# Designing a minibinder for a nuclear transport factor 2 family protein

The target is a nuclear transport factor 2 family protein from Bacteroidota, and the sequence used here may represent just one domain of it. The binding site spans a helical surface, the loops on either side and parts of nearby strands.

Target sequence: MESKPTQTTINIQLIKKNNCPMKNYIFYIAVFSISIGSVYSQESEFNSQEIFYELRQKDSLVFNLGFNHCDSTQLRMLLSDDLEFYHDQNGILKSKEILIQSIPNLCKMDYKPIRVLIDNSLQVFPLFSNGKIYGAIQTGIHEFYGEEKDKPRYLTSTAKFTHVWIIEGGEWKLKRILSYDHVIPRK

The starting binder has 63 residues and three helices: MSEEEKEEEFFKKLQKLVKYLRENKDLSRKERIEIIKKVAEGFVDPEEAEQFIAFFQLMSLFI

Folding the sequences together gives this model.
Amino acid sequence: MESKPTQTTINIQLIKKNNCPMKNYIFYIAVFSISIGSVYSQESEFNSQEIFYELRQKDSLVFNLGFNHCDSTQLRMLLSDDLEFYHDQNGILKSKEILIQSIPNLCKMDYKPIRVLIDNSLQVFPLFSNGKIYGAIQTGIHEFYGEEKDKPRYLTSTAKFTHVWIIEGGEWKLKRILSYDHVIPRK
Amino acid sequence: MSEEEKEEEFFKKLQKLVKYLRENKDLSRKERIEIIKKVAEGFVDPEEAEQFIAFFQLMSLFI
């Protein structure tokens, strides 16, 4: 039974557990640990979020302003001179200049292809060399639509994409566009 | 012919062929490329022919 553990053993355990050094020490450790964890977590998430939102904005500048709204200036600024565009069914474009030269006529047409990013599909994975960021892999899902005057826009395909962004001269440039696994709507 | 008139004629040819290809969905990829090249051969200026073909190359990447 308790062999009188109640009086002597409990008093010793209570003194050791309830003595001020252990309680105060544990309290200080918990406060210190929480503070350190909060700082590291906040800084890590901030850096990751900054790159994510920056490249989401640049995706919109290239494909929404540049392609959908035919802003050749955005394309000239954000496309790498070494651009390559791979399509899983329609081949390869290896010329930034061909892409940019064709843009003014796209918005004059009675028919316009439209690219739409699926917002919550986007992911960004930074690339490092010797601890220094040099680029990023950006992945997601996008949809393509046909747009005709006085008609509802219609889906022409859905696909996965992978974009390779590279830092050139201190600026993010889109170097590789991979558009693949195109699925055409049934019927 | 003025530069503006050449640009308008070039654009009209683009628009007509885009409409034709969209309306004739039974054409194979090879047949579409052959038609585009044949229409481009009608340009006197070889630079215009190249730009005409390049336009359709670009459009094919966004479908």

At the outset, the binder's first helix lies near target Asn105, Lys108, Met109 and Tyr111. Its third helix meets target Ile98, Leu99, Ser102 and Leu106, and its tail reaches target Phe85 and His87.

All structures and binding changes described here are computational predictions, not experimental observations. Every mutation is in the binder, and each mutant is compared with the incumbent, the best design up to that point.

## 1. Position 54

Could Ala54→Pro weaken the interaction with the target? Yes, it likely weakens it greatly, and the starting design remains the incumbent.

Ala54 sits in the third helix, against target Ile98. Proline lacks the backbone hydrogen that a helix needs for its hydrogen bonding, so it may distort this contact-rich segment. The mutant cannot be placed reliably on the target, which leaves that explanation untested.

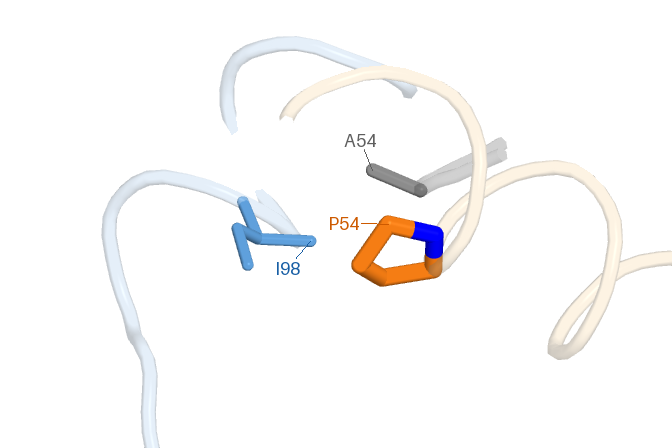
Ala54→Pro near target Ile98, with the mutant laid onto the earlier pose, the old side chain in gray, the new one in orange and the target in blue. In every panel, a dashed line is a polar contact in that particular model; the text counts only contacts that most of the models share.

## 2. Position 61

Does Leu61→Asn make the binder–target association less stable? No, predicted stability is about the same, so the incumbent stays.

In the tail, Leu61 rests on target Phe85, His87 and Leu93, whereas the polar asparagine only grazes target His87, Asn90 and His182. Other contacts shift too: binder Glu50 and Gln51 meet target Ile98 as Ala54 leaves it. Either the leucine contributes little or these shifts compensate.

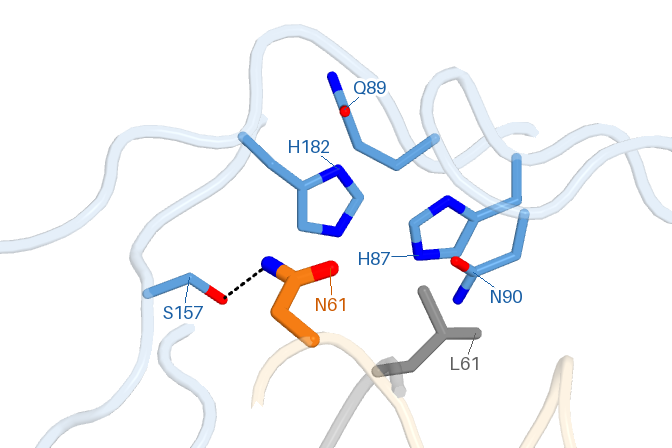
Leu61→Asn near target His87, Asn90 and His182, with the old binder laid onto the new pose.

## 3. Positions 58, 59, 60 and 61

Can you tell me whether Leu58→Glu, Met59→Leu, Ser60→Val and Leu61→Met together improve or worsen binding? They worsen predicted binding sharply and are dropped.

Binder Leu58 lies against target Leu99 and Ser102, and Met59 against target Leu106, Tyr111 and Pro113. Binder Ser60 and Leu61 continue the interface into the tail. Putting a charged glutamate on a largely nonpolar surface is a plausible cost, but no dependable pose emerges, and no mutation can be singled out.

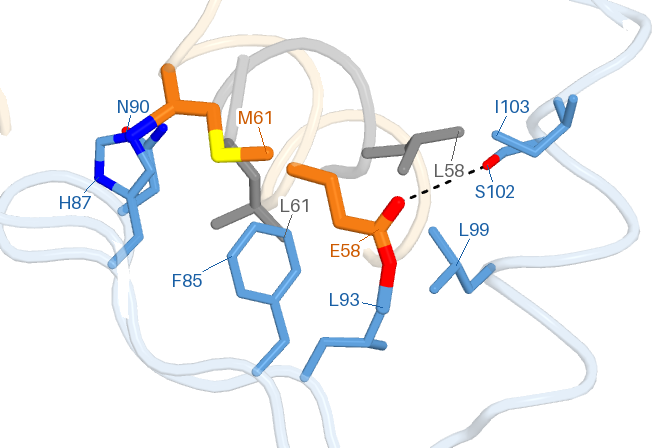
Leu61→Met and Leu58→Glu with target Phe85, His87, Leu93, Leu99 and Ser102.

## 4. Position 29

Could Arg29→Gln weaken the interaction? Unlikely; it should stay similar, and the incumbent keeps its arginine.

From the second helix, Arg29 leans on target Asn90. Glutamine instead hydrogen-bonds to that residue and to the backbone of target Gln89. This polar loop appears to accept either side chain, with no clear need for a positive charge.

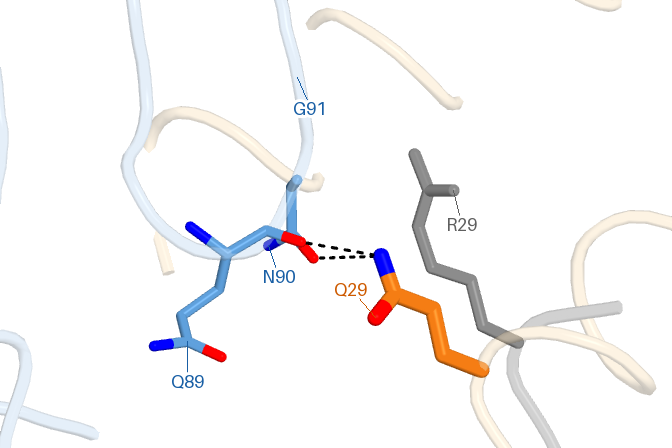
Arg29→Gln beside target Gln89, Asn90 and Gly91.

## 5. Positions 18, 22, 58 and 61

Do Val18→Trp, Arg22→Tyr, Leu58→Phe and Leu61→Phe make the association less stable? Yes, it is predicted to become far less stable, and the set is discarded.

The new rings do find partners. Binder Trp18 adds a hydrogen bond to the backbone of target Tyr111, Phe58 reaches target Phe67, and Phe61 spreads over target Asn90 through Leu93. Binder Tyr22 trades a salt bridge with target Glu148 for hydrogen bonds to it and Tyr154.

However, binder Met59 loses target Tyr111, and Ile63 loses its backbone hydrogen bond to target His87. The combined bulk may disturb the fit, though the contacts alone do not explain so large a decline.

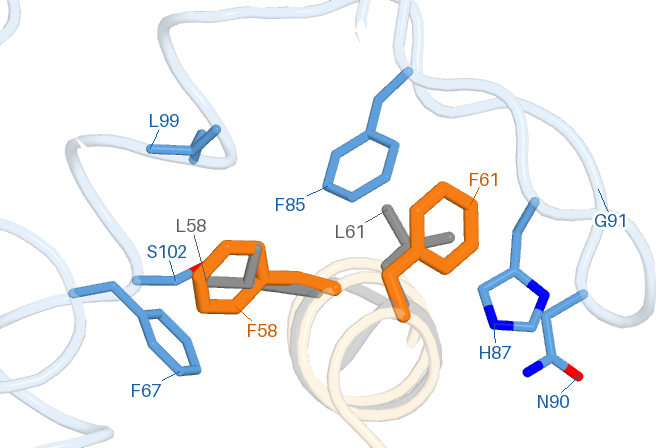
Leu61→Phe and Leu58→Phe among target Phe67, Phe85, His87, Asn90 and Leu99.

## 6. Position 11

Can you tell me whether Phe11→Thr improves or worsens binding? It improves predicted binding, and this mutant becomes the incumbent.

Phe11, in the first helix, lies across target Asn105, Lys108 and Met109. Threonine gives up Met109, stays against Lys108 and hydrogen-bonds to Asn105. Binder Gln15 also gains a hydrogen bond to the backbone of target Lys108. A smaller side chain may let the helix settle more comfortably against this partly polar patch.

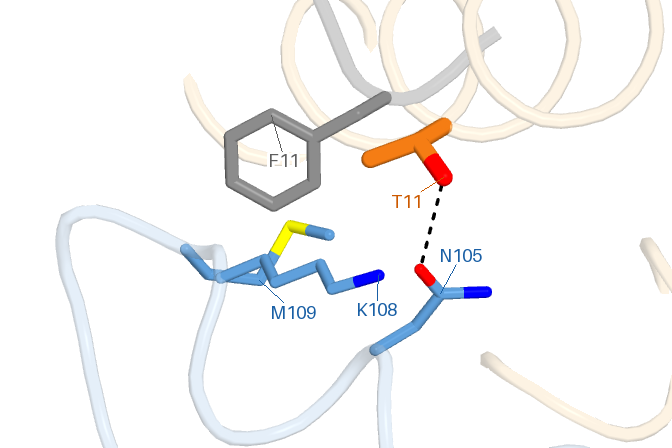
Phe11→Thr next to target Asn105, Lys108 and Met109.

## 7. Positions 19, 29, 58 and 61

Could Lys19→Tyr, Arg29→Tyr, Leu58→Arg and Leu61→Val weaken the interaction? Yes, they likely weaken it severely, and none is kept.

In the incumbent, Lys19 has no lasting target contact, Arg29 hydrogen-bonds to target Asn90, and Leu61 rests on target His87. Binder Leu58 lightly touches target Phe67, Leu99, Ser102 and Leu106, a mostly hydrophobic setting that would be expected to disfavor arginine. With several mutations and no trustworthy pose, this remains a suspicion.

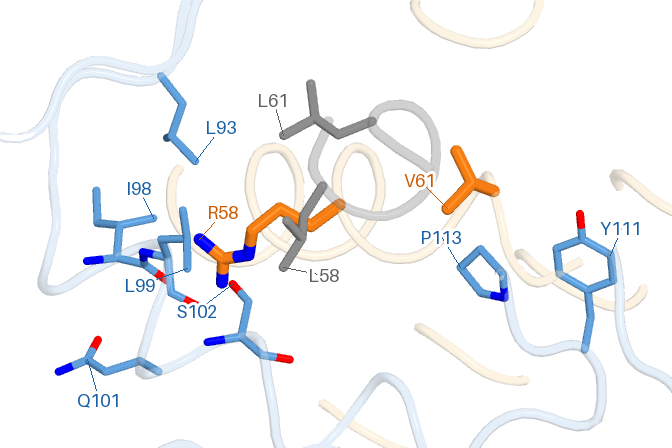
Leu58→Arg and Leu61→Val, with the mutant laid onto the earlier pose and target Leu93, Leu99, Ser102, Tyr111 and Pro113 drawn.

## 8. Position 22

Does Arg22→Ala make the association less stable? No, computed stability is about the same, and the incumbent is unchanged.

Alanine still touches target Tyr111 but cannot keep the arginine's salt bridge with target Glu148. Binder Lys25 forms one instead. A neighboring charge can apparently stand in, so this result does not show that the salt bridge itself is dispensable.

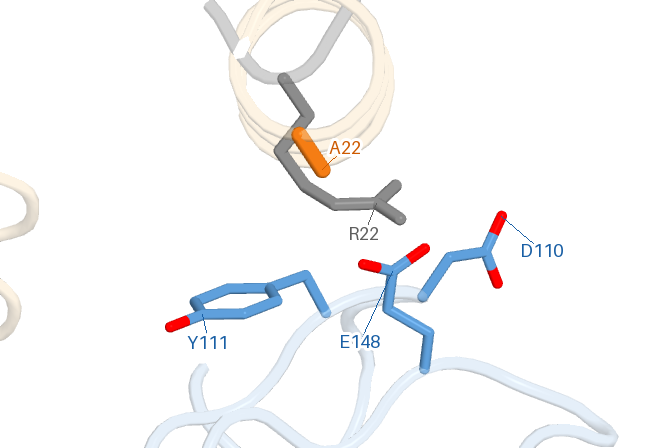
Arg22→Ala near target Asp110, Tyr111 and Glu148.

## 9. Positions 51 and 62

Can you tell me whether Gln51→Ile with Phe62→Ala improves or worsens binding? The pair improves predicted binding, and both mutations enter the incumbent.

Gln51, in the third helix, hydrogen-bonds to target Ser102 and the backbone of Ile98. Isoleucine replaces those side-chain bonds with a nonpolar surface against target Ile98, Gln101 and Ser102, while its backbone bonds to Ser102. Binder Glu47 also gains a hydrogen bond to target Gln101.

Phe62 has no persistent contact in the outgoing incumbent, nor does its replacement. Better packing at position 51 is therefore the more visible explanation, but the two effects cannot be separated.

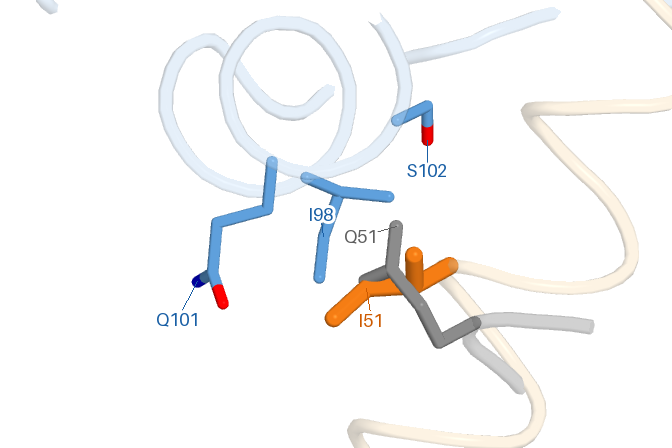
Gln51→Ile against target Ile98, Gln101 and Ser102.

## 10. Positions 14 and 33

Could Leu14→Arg with Ile33→His weaken the interaction? Yes, the pair likely weakens it and is left behind.

Arginine touches target Asn105 and Met109 just as leucine does, but binder Thr11 loses its hold on target Asn105 and Lys108. The long, charged side chain may disturb its neighbor. Position 33 stays clear of the target, although replacing a hydrophobic residue in the second helix could unsettle the binder's own fold.

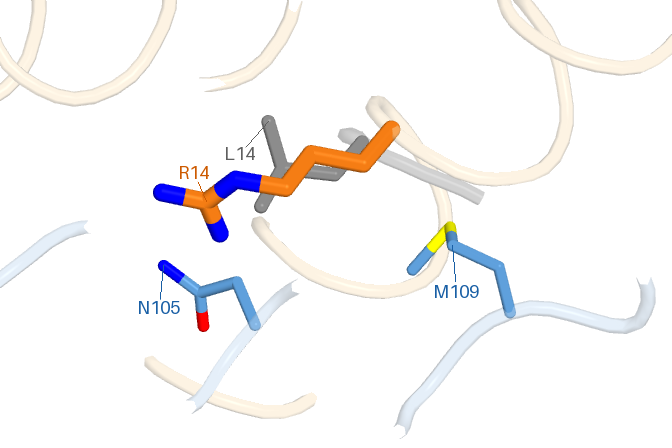
Leu14→Arg beside target Asn105 and Met109.

## 11. Position 55

Does Phe55→Leu make the association less stable? Yes, the modelled association becomes less stable, so phenylalanine stays.

Phe55 reaches from the third helix to target Asn105, Leu106 and Met109. Leucine touches target Ser102 but no longer Met109. In the first helix, binder Thr11 and Leu14 both lose target Asn105, despite new contacts farther along. The ring probably fills a space that helps seat both helices.

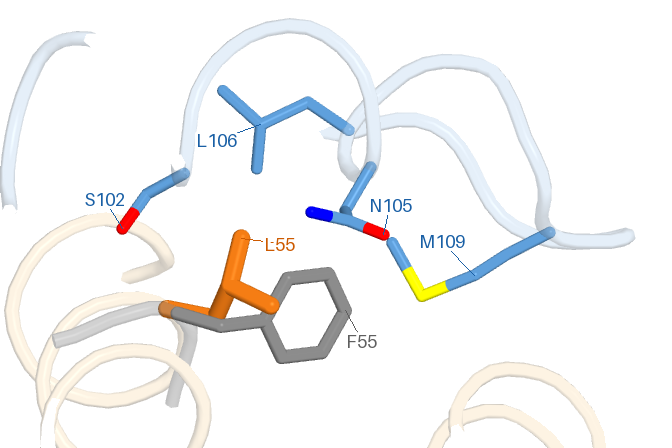
Phe55→Leu with target Ser102, Asn105, Leu106 and Met109.

## 12. Position 14

Can you tell me whether Leu14→Gln improves or worsens binding? Neither; it looks neutral in the prediction, and the incumbent keeps leucine.

Glutamine gives up the contact with target Met109 and adds a hydrogen bond to target Asn105. The exchange appears roughly even, suggesting that this position tolerates an uncharged polar side chain.

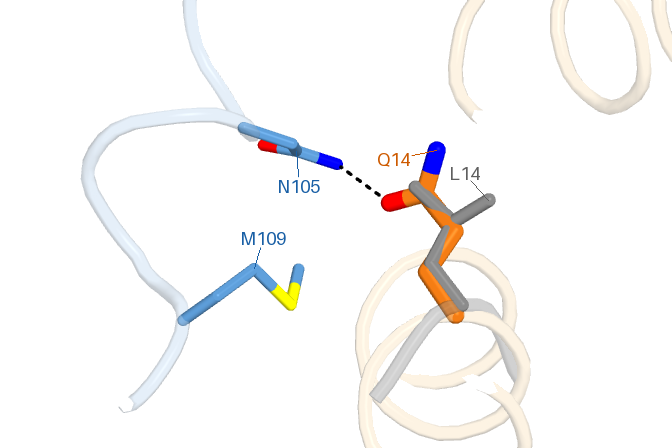
Leu14→Gln near target Asn105 and Met109.

## 13. Positions 11, 14, 47 and 57

Could Thr11→Leu, Leu14→Gln, Glu47→Val and Gln57→Met weaken the interaction? Unlikely; together they should strengthen it, and all four pass into the incumbent.

Binder Leu11 sits against target Asn105 and Lys108 without threonine's hydrogen bond, while Gln14 supplies one to Asn105. Binder Val47 gives up glutamate's bond to target Gln101 and only brushes target Ile98.

In the third helix, Met57 trades glutamine's side-chain hydrogen bonds for packing along target Asn90, Gly91 and Ile92, keeping its backbone bond to Asn90. Binder Leu58 also reaches target Ile103. Since Leu14→Gln alone looks neutral, the gain probably requires at least one of the other mutations.

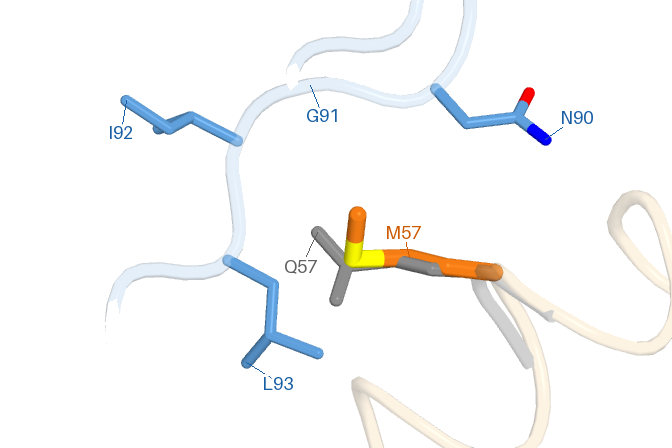
Gln57→Met along target Asn90, Gly91, Ile92 and Leu93.

## 14. Position 10

Does Phe10→His make the association less stable? No, stability is expected to be about the same, and the incumbent stands.

Phe10, in the first helix, only skims target Asn105, and histidine makes no lasting contact. There seems to be little interface to lose here.

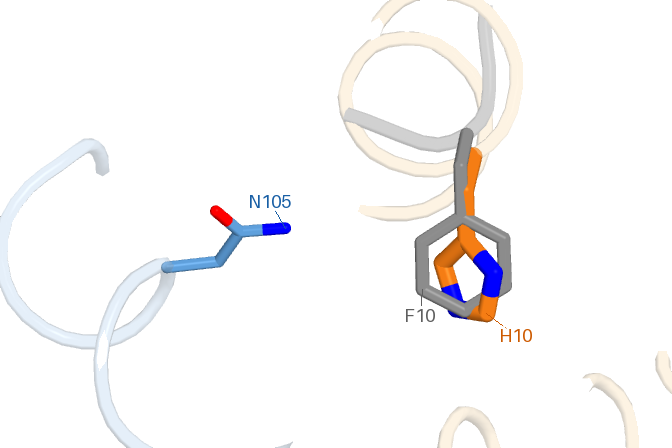
Phe10→His near target Asn105.

## 15. Positions 55, 57, 59 and 61

Can you tell me whether Phe55→Arg, Met57→Phe, Met59→Tyr and Leu61→Val improve or worsen binding? They worsen predicted binding greatly and are not retained.

Binder Arg55 leaves target Asn105, Leu106 and Met109 for Ile98. Binder Phe57 extends to target Phe85, His87 and Leu93, Tyr59 loses target Tyr111, and Val61 moves from target Asn90 to Phe67 and His87. Binder Gln14 also loses target Asn105. The interface is substantially rearranged. Removing Phe55 is a likely contributor, given the leucine result, but need not be the only one.

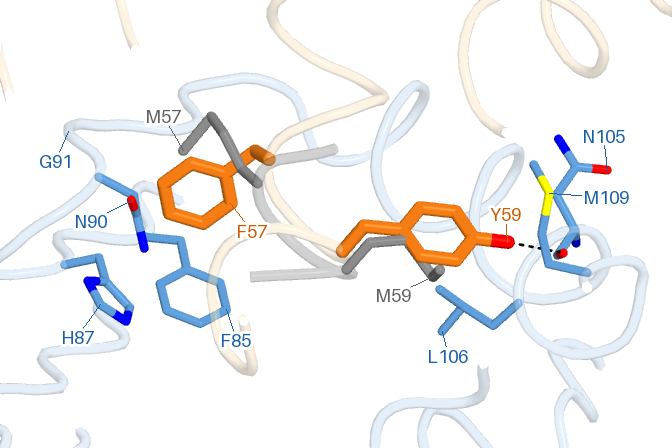
Met57→Phe and Met59→Tyr with target Phe85, His87, Asn90, Leu106 and Met109.

## 16. Positions 15 and 51

Could Gln15→Asn with Ile51→Lys weaken the interaction? Yes, the pair likely weakens it, so the incumbent remains.

The shorter Asn15 still touches target Met109 but loses the hydrogen bond to the backbone of target Lys108. Binder Lys51 stays against target Ile98 and Gln101, exchanging packing on Ser102 for a backbone hydrogen bond, and Leu58 loses target Ile103. Either the reduced reach or the charge beside a hydrophobic residue could be responsible.

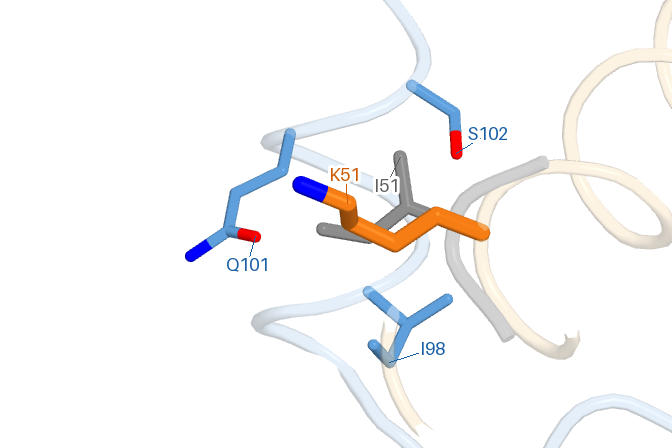
Ile51→Lys by target Ile98, Gln101 and Ser102.

## What this target wants from a binder

The best design is mutant 13, which carries Phe11→Leu, Leu14→Gln, Glu47→Val, Gln51→Ile, Gln57→Met and Phe62→Ala relative to the start. It is predicted to bind far better than the starting design, with a confidently modelled interface.

Its sequence is: MSEEEKEEEFLKKQQKLVKYLRENKDLSRKERIEIIKKVAEGFVDPVEAEIFIAFFMLMSLAI

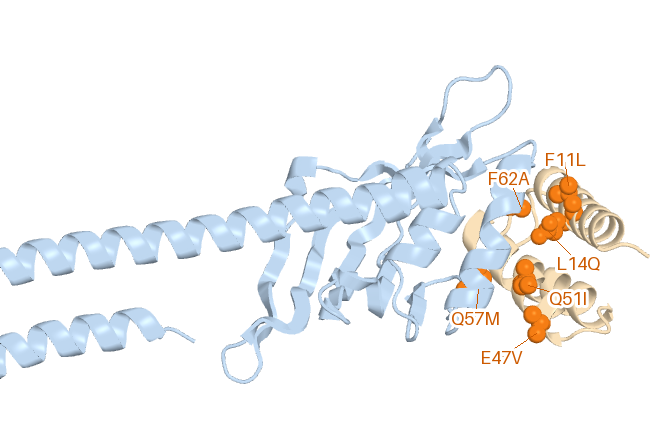
The final complex, with the target in pale blue, the binder in pale orange and side chains that differ from the start as orange spheres.

The predictions favor a hydrophobic face on the binder's third helix. Phe55, against target Asn105, Leu106 and Met109, has the most direct support. Around it, binder Ile51 covers target Ile98, and Met57 follows the target loop from Asn90 to Ile92. Binder Leu58 meets target Phe67, Phe85, Ile103 and Leu106, while Met59 reaches target Tyr111 and Pro113. The evidence for these four comes only from combined mutations.

On the first helix, the predictions favor something smaller than phenylalanine at position 11, with a hydrogen-bond partner for target Asn105 at 11 or 14. The best design also keeps Gln15, which reaches the target backbone, and a positive charge near target Glu148. Binder positions 10, 22, 29 and 61 each tolerate the single substitution tested.

The predictions argue against proline at position 54 and against shrinking Phe55 to leucine. More tentatively, they disfavor charges at binder positions 14, 51, 55 and 58, and adding several bulky rings at once, even when those rings make new contacts.